The binder starts out covering a mostly hydrophobic patch on a lipocalin-like domain-containing protein from Bacteroidota, made up of an exposed strand edge and a loop bearing a leucine.

Target sequence: MKTVFKLSLLILAISLTSCSKDRDNDTSGSQNLTGLAAFLNGEFNVTRTDYNGSLTTVIATIPLNGTGTGTQGFYNFNANAKTVSYSVQTTMQASVLGQNIDFPVNVGGNGTIQYVSDTRFTISDPNNGTTTYDVSNQSSTGLRATTRFETDTLGGTVDLLLDVYLEKK

Starting nanobody, numbered sequentially along its chain: QVQLVEYGGGSVQAGGYLRLSCVASGSTISNYFMGWYRQAPGKERELVASIYKDVLINYADSVKGRFTISRDNAKNTVYLQMNSLKPEDTAVYYCAAARFVSRSFDYWGQGTQVTVSS

A model of the two together, with the target as the first chain:
């Protein structure tokens, strides 16, 4: 028992020292990131978008529901500085008068992060305003961030929920 | 970069007509969202008409049946035919363009004045 305990203590001490304390020591400024801020730090790829909502025009409300095509982008979070640079490129599709119409989306910039809770963060960007993201489907390497995407274009209103899937690089 | 220049503004009597042109340079506009906006003194800028892929054409209720938006991709130009003009149509008219669905149009012209006398 004592001999096995000494070996187990060595393995446990190495693991504990390697995982948490080395990172705390390596981080100047006494970093104490927890929860969502600990997870959303560093570089993430945009791997998928889903959209659910509509385009409302003076003539009709056109459904916008599906998975974006040609999806690419990134979110590069710095949780200590509370900054992010980001880009989302994706193409939405709708059927209009029996024709498939592409609606290309390109949103990005540099912003300030607020980690509101373990399931909510915001990005405030001078050019894009403040965007609220609700987190779901979190794994060890990724999550889904859902936001309401509302903008005027083509003389109509796009109003939808946009799911942005993020994976650690 | 896209640059937009409006032409065809001027003064006209009520019941008259004008045709505005928006000539684009720097890029072809065939895949752009194109729109005409107007702003009267003391009022907010409002959408007048928009066109995308020649199948998504919209008009403000106040101009429906009187105004027609069109484009000529070979001339890289968007038009606004304005018939049956009313004094309420008096405004600066702006051409706008966007390549993508975004929070705002990416490019704006400097505007052209339309004045309709009673």
């Amino acid at each position: 028992m004592k001999t096995v305990f000494k070996l187990s203590l060595l393995i446990l001490a190495i693991s504990l020292t390697s995982c948490s304390k080395d990172r705390d020591n390596d981080t100047s400024g006494s970093q104490n990131l927890t929860g969502l801020a600990a997870f959303l730090n560093g570089e993430f790829n945009v791997t998928r978008t889903d959209y659910n909502g509509s385009l409302t025009t003076v003539i009709a409300t056109i459904p916008l529901n599906g998975t974006g095509t040609g999806t690419q982008g990134f979110y590069n979070f710095n949780a200590n500085a509370k900054t992010v640079s980001y880009s989302v490129q994706t193409t939405m599709q709708a059927s209009v008068l029996g024709q498939n119409i592409d609606f290309p989306v390109n949103v990005g910039g540099n912003g300030t992060i607020q980690y509101v809770s373990d399931t909510r963060f915001t990005i405030s960007d001078p050019n894009n305003g403040t965007t609220t993201y609700d987190v779901s489907n979190q794994s060890s390497t990724g999550l889904r961030a859902t936001t309401r995407f509302e903008t005027d274009t083509l003389g109509g209103t796009v109003d939808l929920l946009l799911d942005v899937y993020l994976e650690k690089k | 970069q896209v640059q937009l220049v409006e032409y065809g503004g001027g003064s006209v009597q009520a019941g008259g007509y004008l045709r505005l042109s928006c000539v684009a340079s720097g890029s072809t506009i065939s895949n752009y969202f194109m729109g005409w906006y107007r702003q009267a003194p003391g009022k907010e800028r409002e959408l007048v008409a928009s066109i995308y892929k020649d199948v998504l054409i919209n008009y403000a209720d106040s101009v429906k049946g009187r105004f027609t938006i069109s484009r000529d991709n070979a001339k890289n130009t968007v038009y606004l035919q304005m018939n049956s003009l009313k004094p309420e149509d008096t405004a600066v008219y702006y051409c706008a363009a966007a390549r993508f669905v975004s929070r705002s149009f990416d490019y704006w012209g400097q505007g052209t004045q339309v004045t309709v006398s009673s």

The nanobody's CDR2 and CDR3 meet the target strand from Ile101 to Val105, while its Phe33 and Ser50 meet the target's Leu154. Every structure and binding outcome here is computed, not measured.

## Trial 1: Val101Pro and Arg103Pro

In CDR3, Val101 rests on the target's Pro104 and Val105, with a backbone hydrogen bond to Pro104. Arg103 only grazes the target. Together, the prolines bring a large predicted loss in binding. The model finds no reliable placement for the binder. Proline lacks a backbone NH and restricts loop shape, so either edit could be responsible.

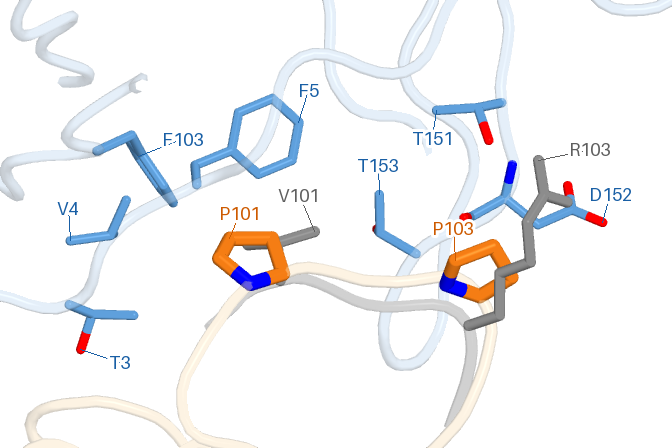
Val101Pro and Arg103Pro with target residues including Phe103 and Thr151 to Thr153, with old side chains gray, new ones orange and the target blue. Dashes in these pictures mark polar contacts in a single prediction; only those that persist from model to model count as bonds in the text.

## Trial 2: Ala98Lys

Ala98, in CDR3, has no consistent contact with the target. For the lysine variant, the predicted result is a large gain, and it becomes the baseline. Lys98 lies along the target's Asp152, Thr153 and Leu154, probably because it has the reach alanine lacks, and its charge may suit the aspartate. The binder's Arg103 also gains a hydrogen bond to the target's Arg148 backbone.

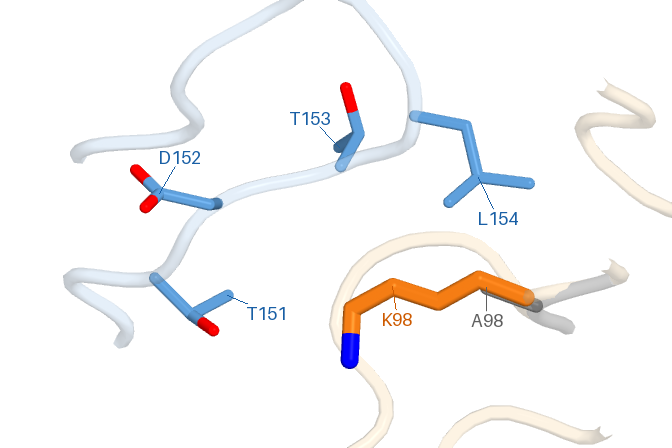
Ala98Lys beside target Thr151 to Leu154, with the old binder overlaid on the new pose.

## Trial 3: Phe100Met

Phe100, in CDR3, now sits among the target's Leu64, Met92, Phe103, Val105, Val158 and Leu160. All told, the methionine variant is predicted to bind more weakly. Met100 picks up the target's Leu55 but loses Met92, Val105 and Leu160. A slim, flexible chain probably fills this hydrophobic hollow less well than a ring.

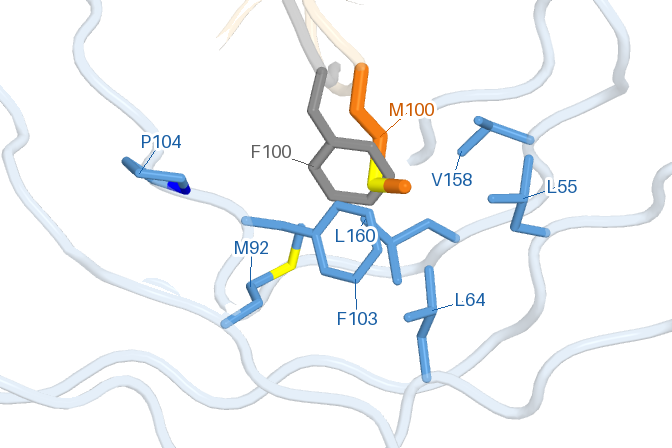
Phe100Met among target Leu55, Leu64, Met92, Phe103, Val158 and Leu160.

## Trial 4: Tyr52Ile and Asp106Tyr

Tyr52, in CDR2, leans on the target's Phe103 and hydrogen-bonds to its Asp102 backbone. Asp106, in CDR3, brushes the target's Lys2 and Leu154. The pair's predicted consequence is a loss. Ile52 makes no lasting contact, while Tyr106 meets the target's Thr153 and Leu154 and bonds to the latter's backbone. Losing Tyr52 may outweigh those additions, though this trial cannot separate the edits.

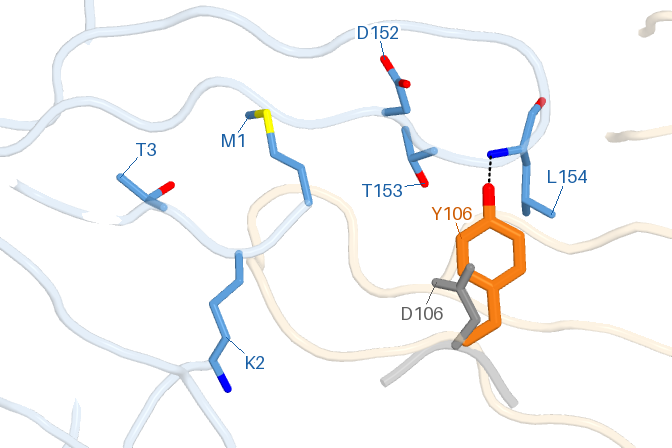
Asp106Tyr with target residues including Lys2, Thr153 and Leu154.

## Trial 5: Tyr52Val

The same tyrosine, with its hold on the target's Asp102 and Phe103, is replaced alone. Modelled binding falls far below the baseline. Val52 scarcely reaches the target's Phe103 and has no hydroxyl to offer. Like isoleucine, it seems too short and nonpolar for this strand edge.

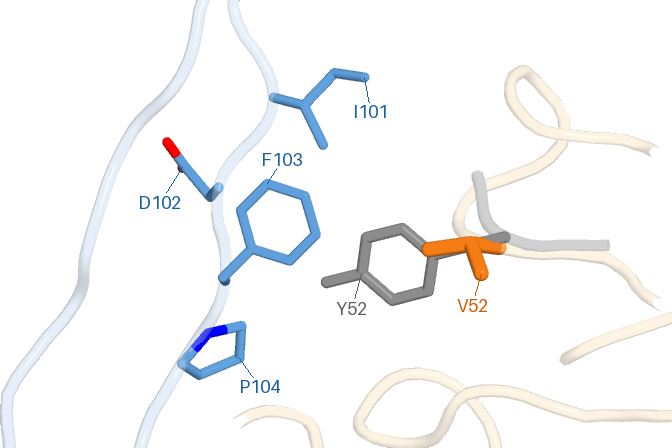
Tyr52Val opposite target Ile101 to Pro104.

## Trial 6: Phe33Tyr

Phe33, in CDR1, touches the target's Leu55, Thr153 and Leu154. The tyrosine variant is expected to bind much more weakly. Tyr33 loses the target's Leu55, and the binder's Phe100 and Arg103 also shed contacts. The added hydroxyl may be hard to accommodate in these largely nonpolar surroundings.

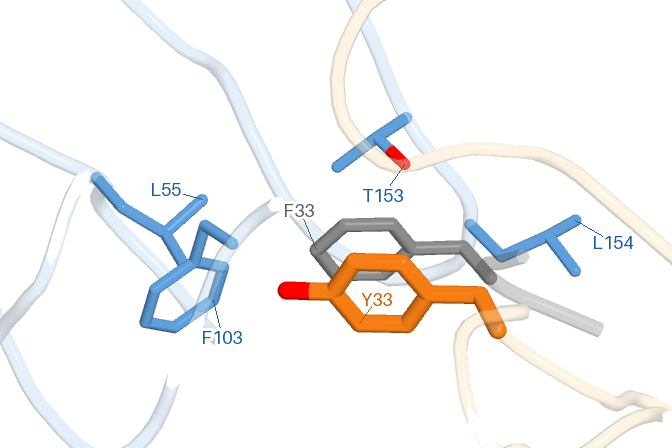
Phe33Tyr with target Leu55, Phe103, Thr153 and Leu154.

## Trial 7: Arg99Lys

Arg99, in CDR3, just skims the target's Asn106. The swap makes essentially no difference to predicted binding, and arginine stays. Lys99 has no persistent contact, so the position appears peripheral, at least for these two positively charged residues.

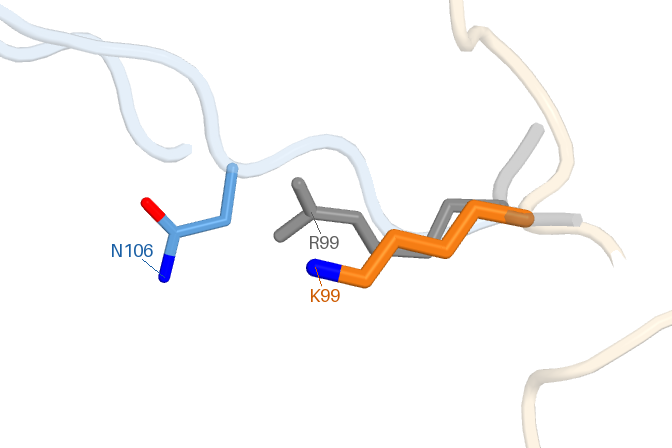
Arg99Lys near target Asn106.

## Trial 8: Phe33Asn

A small amide replaces the ring that touches the target's Leu55, Thr153 and Leu154. The computed result is a loss relative to the baseline. Asn33 keeps only Leu154, adding a hydrogen bond to its backbone, and the binder's Lys98 and Phe100 lose contacts too. The bond apparently cannot make up for the missing nonpolar surface.

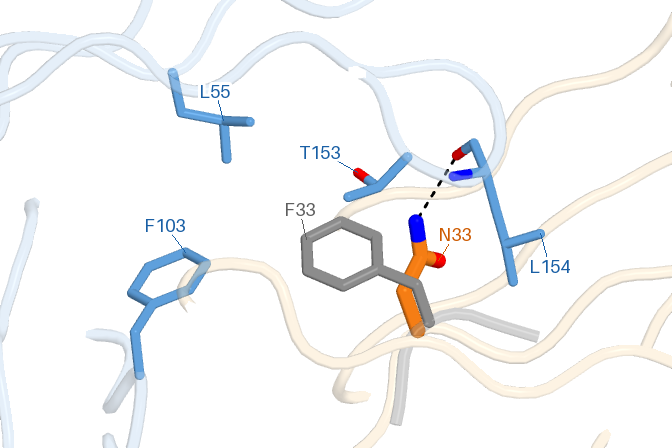
Phe33Asn with target Leu55, Phe103, Thr153 and Leu154.

## Trial 9: Val101Leu

In the baseline, the binder's Val101 lies against the target's Val105 and Phe149. Overall, the leucine variant is predicted to bind more strongly, and it is carried forward. Leu101 keeps both contacts and adds the target's Val158. The longer side chain probably reaches further into the hydrophobic patch.

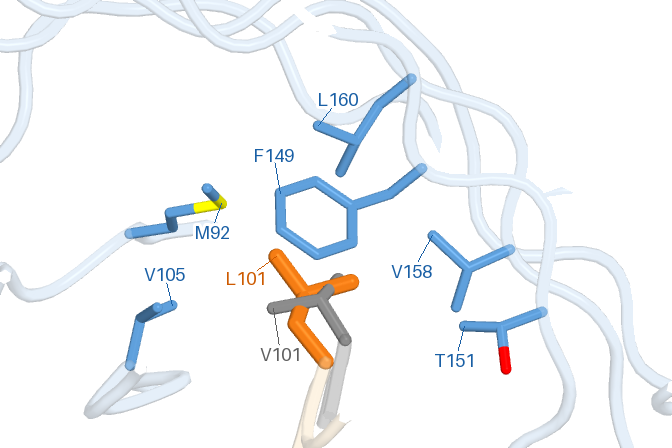
Val101Leu among target Met92, Val105, Phe149, Val158 and Leu160.

## Trial 10: Lys98Ser and Phe100Leu

Lys98 runs along the target's Asp152 to Leu154, and Phe100 touches its Phe103, Val105 and Val158. The combined effect is a predicted loss. Ser98 hydrogen-bonds to the target's Thr153 and keeps Leu154 but loses Asp152, while Leu100 trades the target's Val105 for Leu55. The binder's Ser50 also loses its hydrogen bond. Both new side chains are smaller, and either could account for the decline.

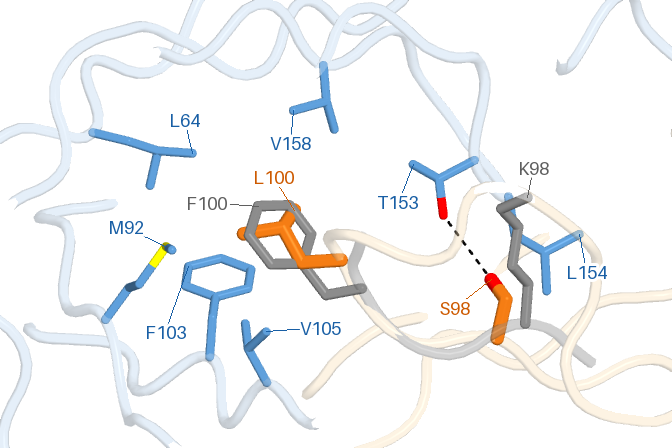
Lys98Ser and Phe100Leu with target residues including Phe103, Val105, Thr153 and Leu154.

## Trial 11: Leu56Ile and Asp106Ala

Leu56, in CDR2, contacts the target's Val96 and Phe103, while the binder's Asp106 holds nothing consistently. Predicted binding improves on the baseline, and both edits are kept. Ile56 adds the target's Thr57 and Ile62, whereas Ala106 only grazes its Leu154. Broader packing could help, as could removing a negative charge near the target's acidic Asp152, but neither edit is isolated.

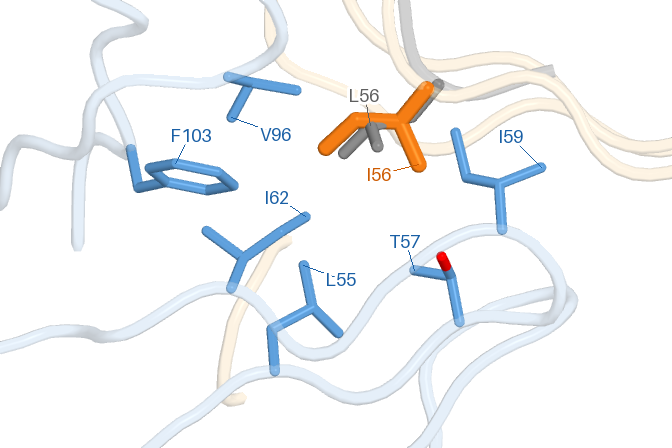
Leu56Ile among target Thr57, Ile62, Val96 and Phe103.

## Trial 12: Phe33Gln

Phe33 now rests on the target's Thr153 and Leu154. With glutamine there, the nanobody is predicted to bind far more weakly. Gln33 bonds to the target's Leu154 backbone but loses Thr153, and the binder's Lys98 loses its hydrogen bond to the target's Asp152 backbone. All three replacements add polarity and disturb CDR3 contacts, suggesting that the plain ring helps seat that loop.

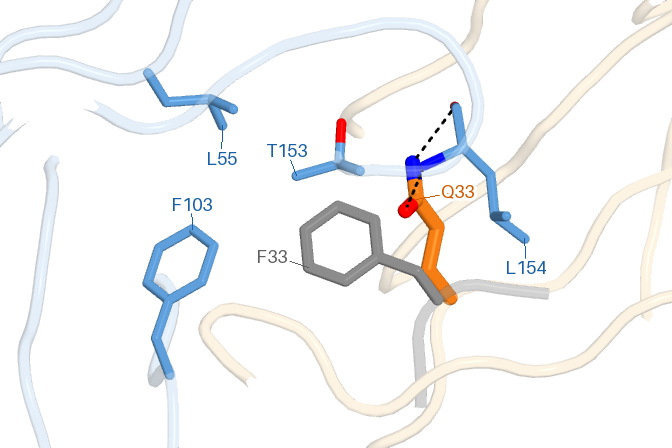
Phe33Gln with target Leu55, Phe103, Thr153 and Leu154.

## Trial 13: Ile56Thr

Ile56 touches the target's Thr57, Ile62, Val96 and Phe103. Threonine leaves computed binding about level, and isoleucine stays. Thr56 merely brushes the target's Thr57 to Ile59, although the binder's Lys53 and Ile57 find new contacts. These may compensate, or the isoleucine's packing may matter less than its extent suggests.

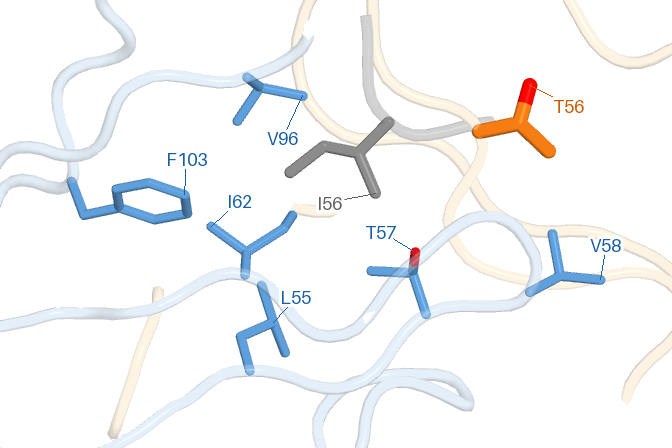
Ile56Thr with target Thr57, Val58, Ile62, Val96 and Phe103.

## Trial 14: Phe100Tyr

Phe100 nestles among the target's Leu64, Met92, Phe103, Val105 and Val158. For the tyrosine variant, the prediction is a large loss. Tyr100 lies instead along the target's Pro104 to Asn106, and the binder's Leu101 shifts as well. The hollow probably cannot satisfy a buried hydroxyl, so the ring settles outside it.

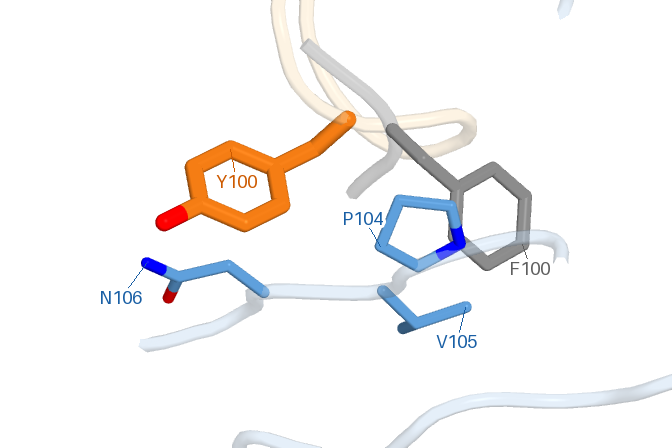
Phe100Tyr beside target Pro104, Val105 and Asn106, with the old binder overlaid on the new pose.

## Trial 15: Tyr52Val

This edit recurs on the current baseline, where Tyr52 covers the target's Ile101 and Phe103 and bonds to its Asp102 backbone. Once more, the variant is expected to bind much more weakly. Val52 makes only glancing contact with the target's Phe103, so the improvements elsewhere do not appear to make the tyrosine dispensable.

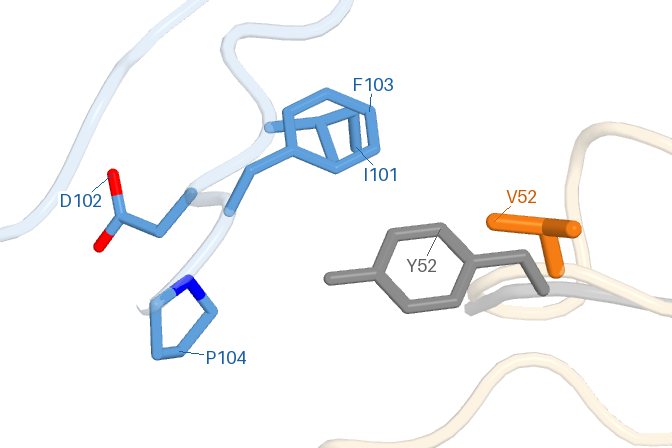
Tyr52Val opposite target Ile101 to Pro104.

## What the target wants

The best design comes from trial 11 and carries Leu56Ile, Ala98Lys, Val101Leu and Asp106Ala. It is predicted to bind far better than the start, with a confidently modelled interface.

Final sequence: QVQLVEYGGGSVQAGGYLRLSCVASGSTISNYFMGWYRQAPGKERELVASIYKDVIINYADSVKGRFTISRDNAKNTVYLQMNSLKPEDTAVYYCAAKRFLSRSFAYWGQGTQVTVSS

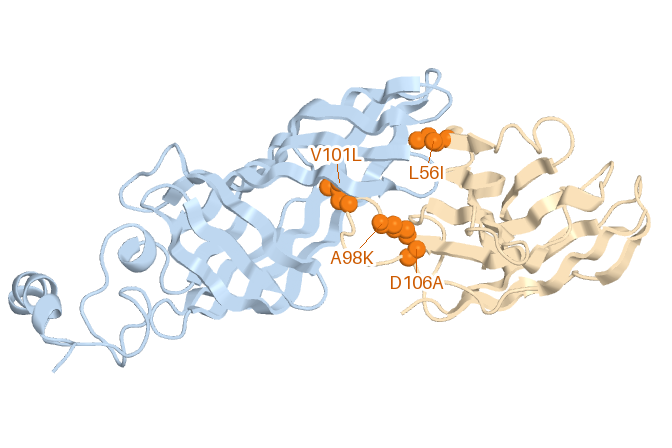
The final complex, with the target pale blue, the binder pale orange and the changed side chains as orange spheres.

The predictions favor filling the target's hydrophobic patch around Met92, Phe103, Val105, Phe149 and Val158 with phenylalanine at binder position 100 and leucine at 101. At the target's Asp152 to Leu154, they favor a long lysine at binder position 98 and an unsubstituted aromatic ring at 33. The strand edge at the target's Asp102 prefers tyrosine at binder position 52, supplying both packing and a hydrogen bond. Binder positions 56 and 99 tolerate the modest changes tried, and the contribution of Ala106 remains unresolved.

The modelled losses argue against polar groups at binder positions 33 and 100, smaller side chains at 52 and 100, and paired prolines at 101 and 103. In these trials, a new hydrogen bond does not appear to repay the loss of a well-seated ring.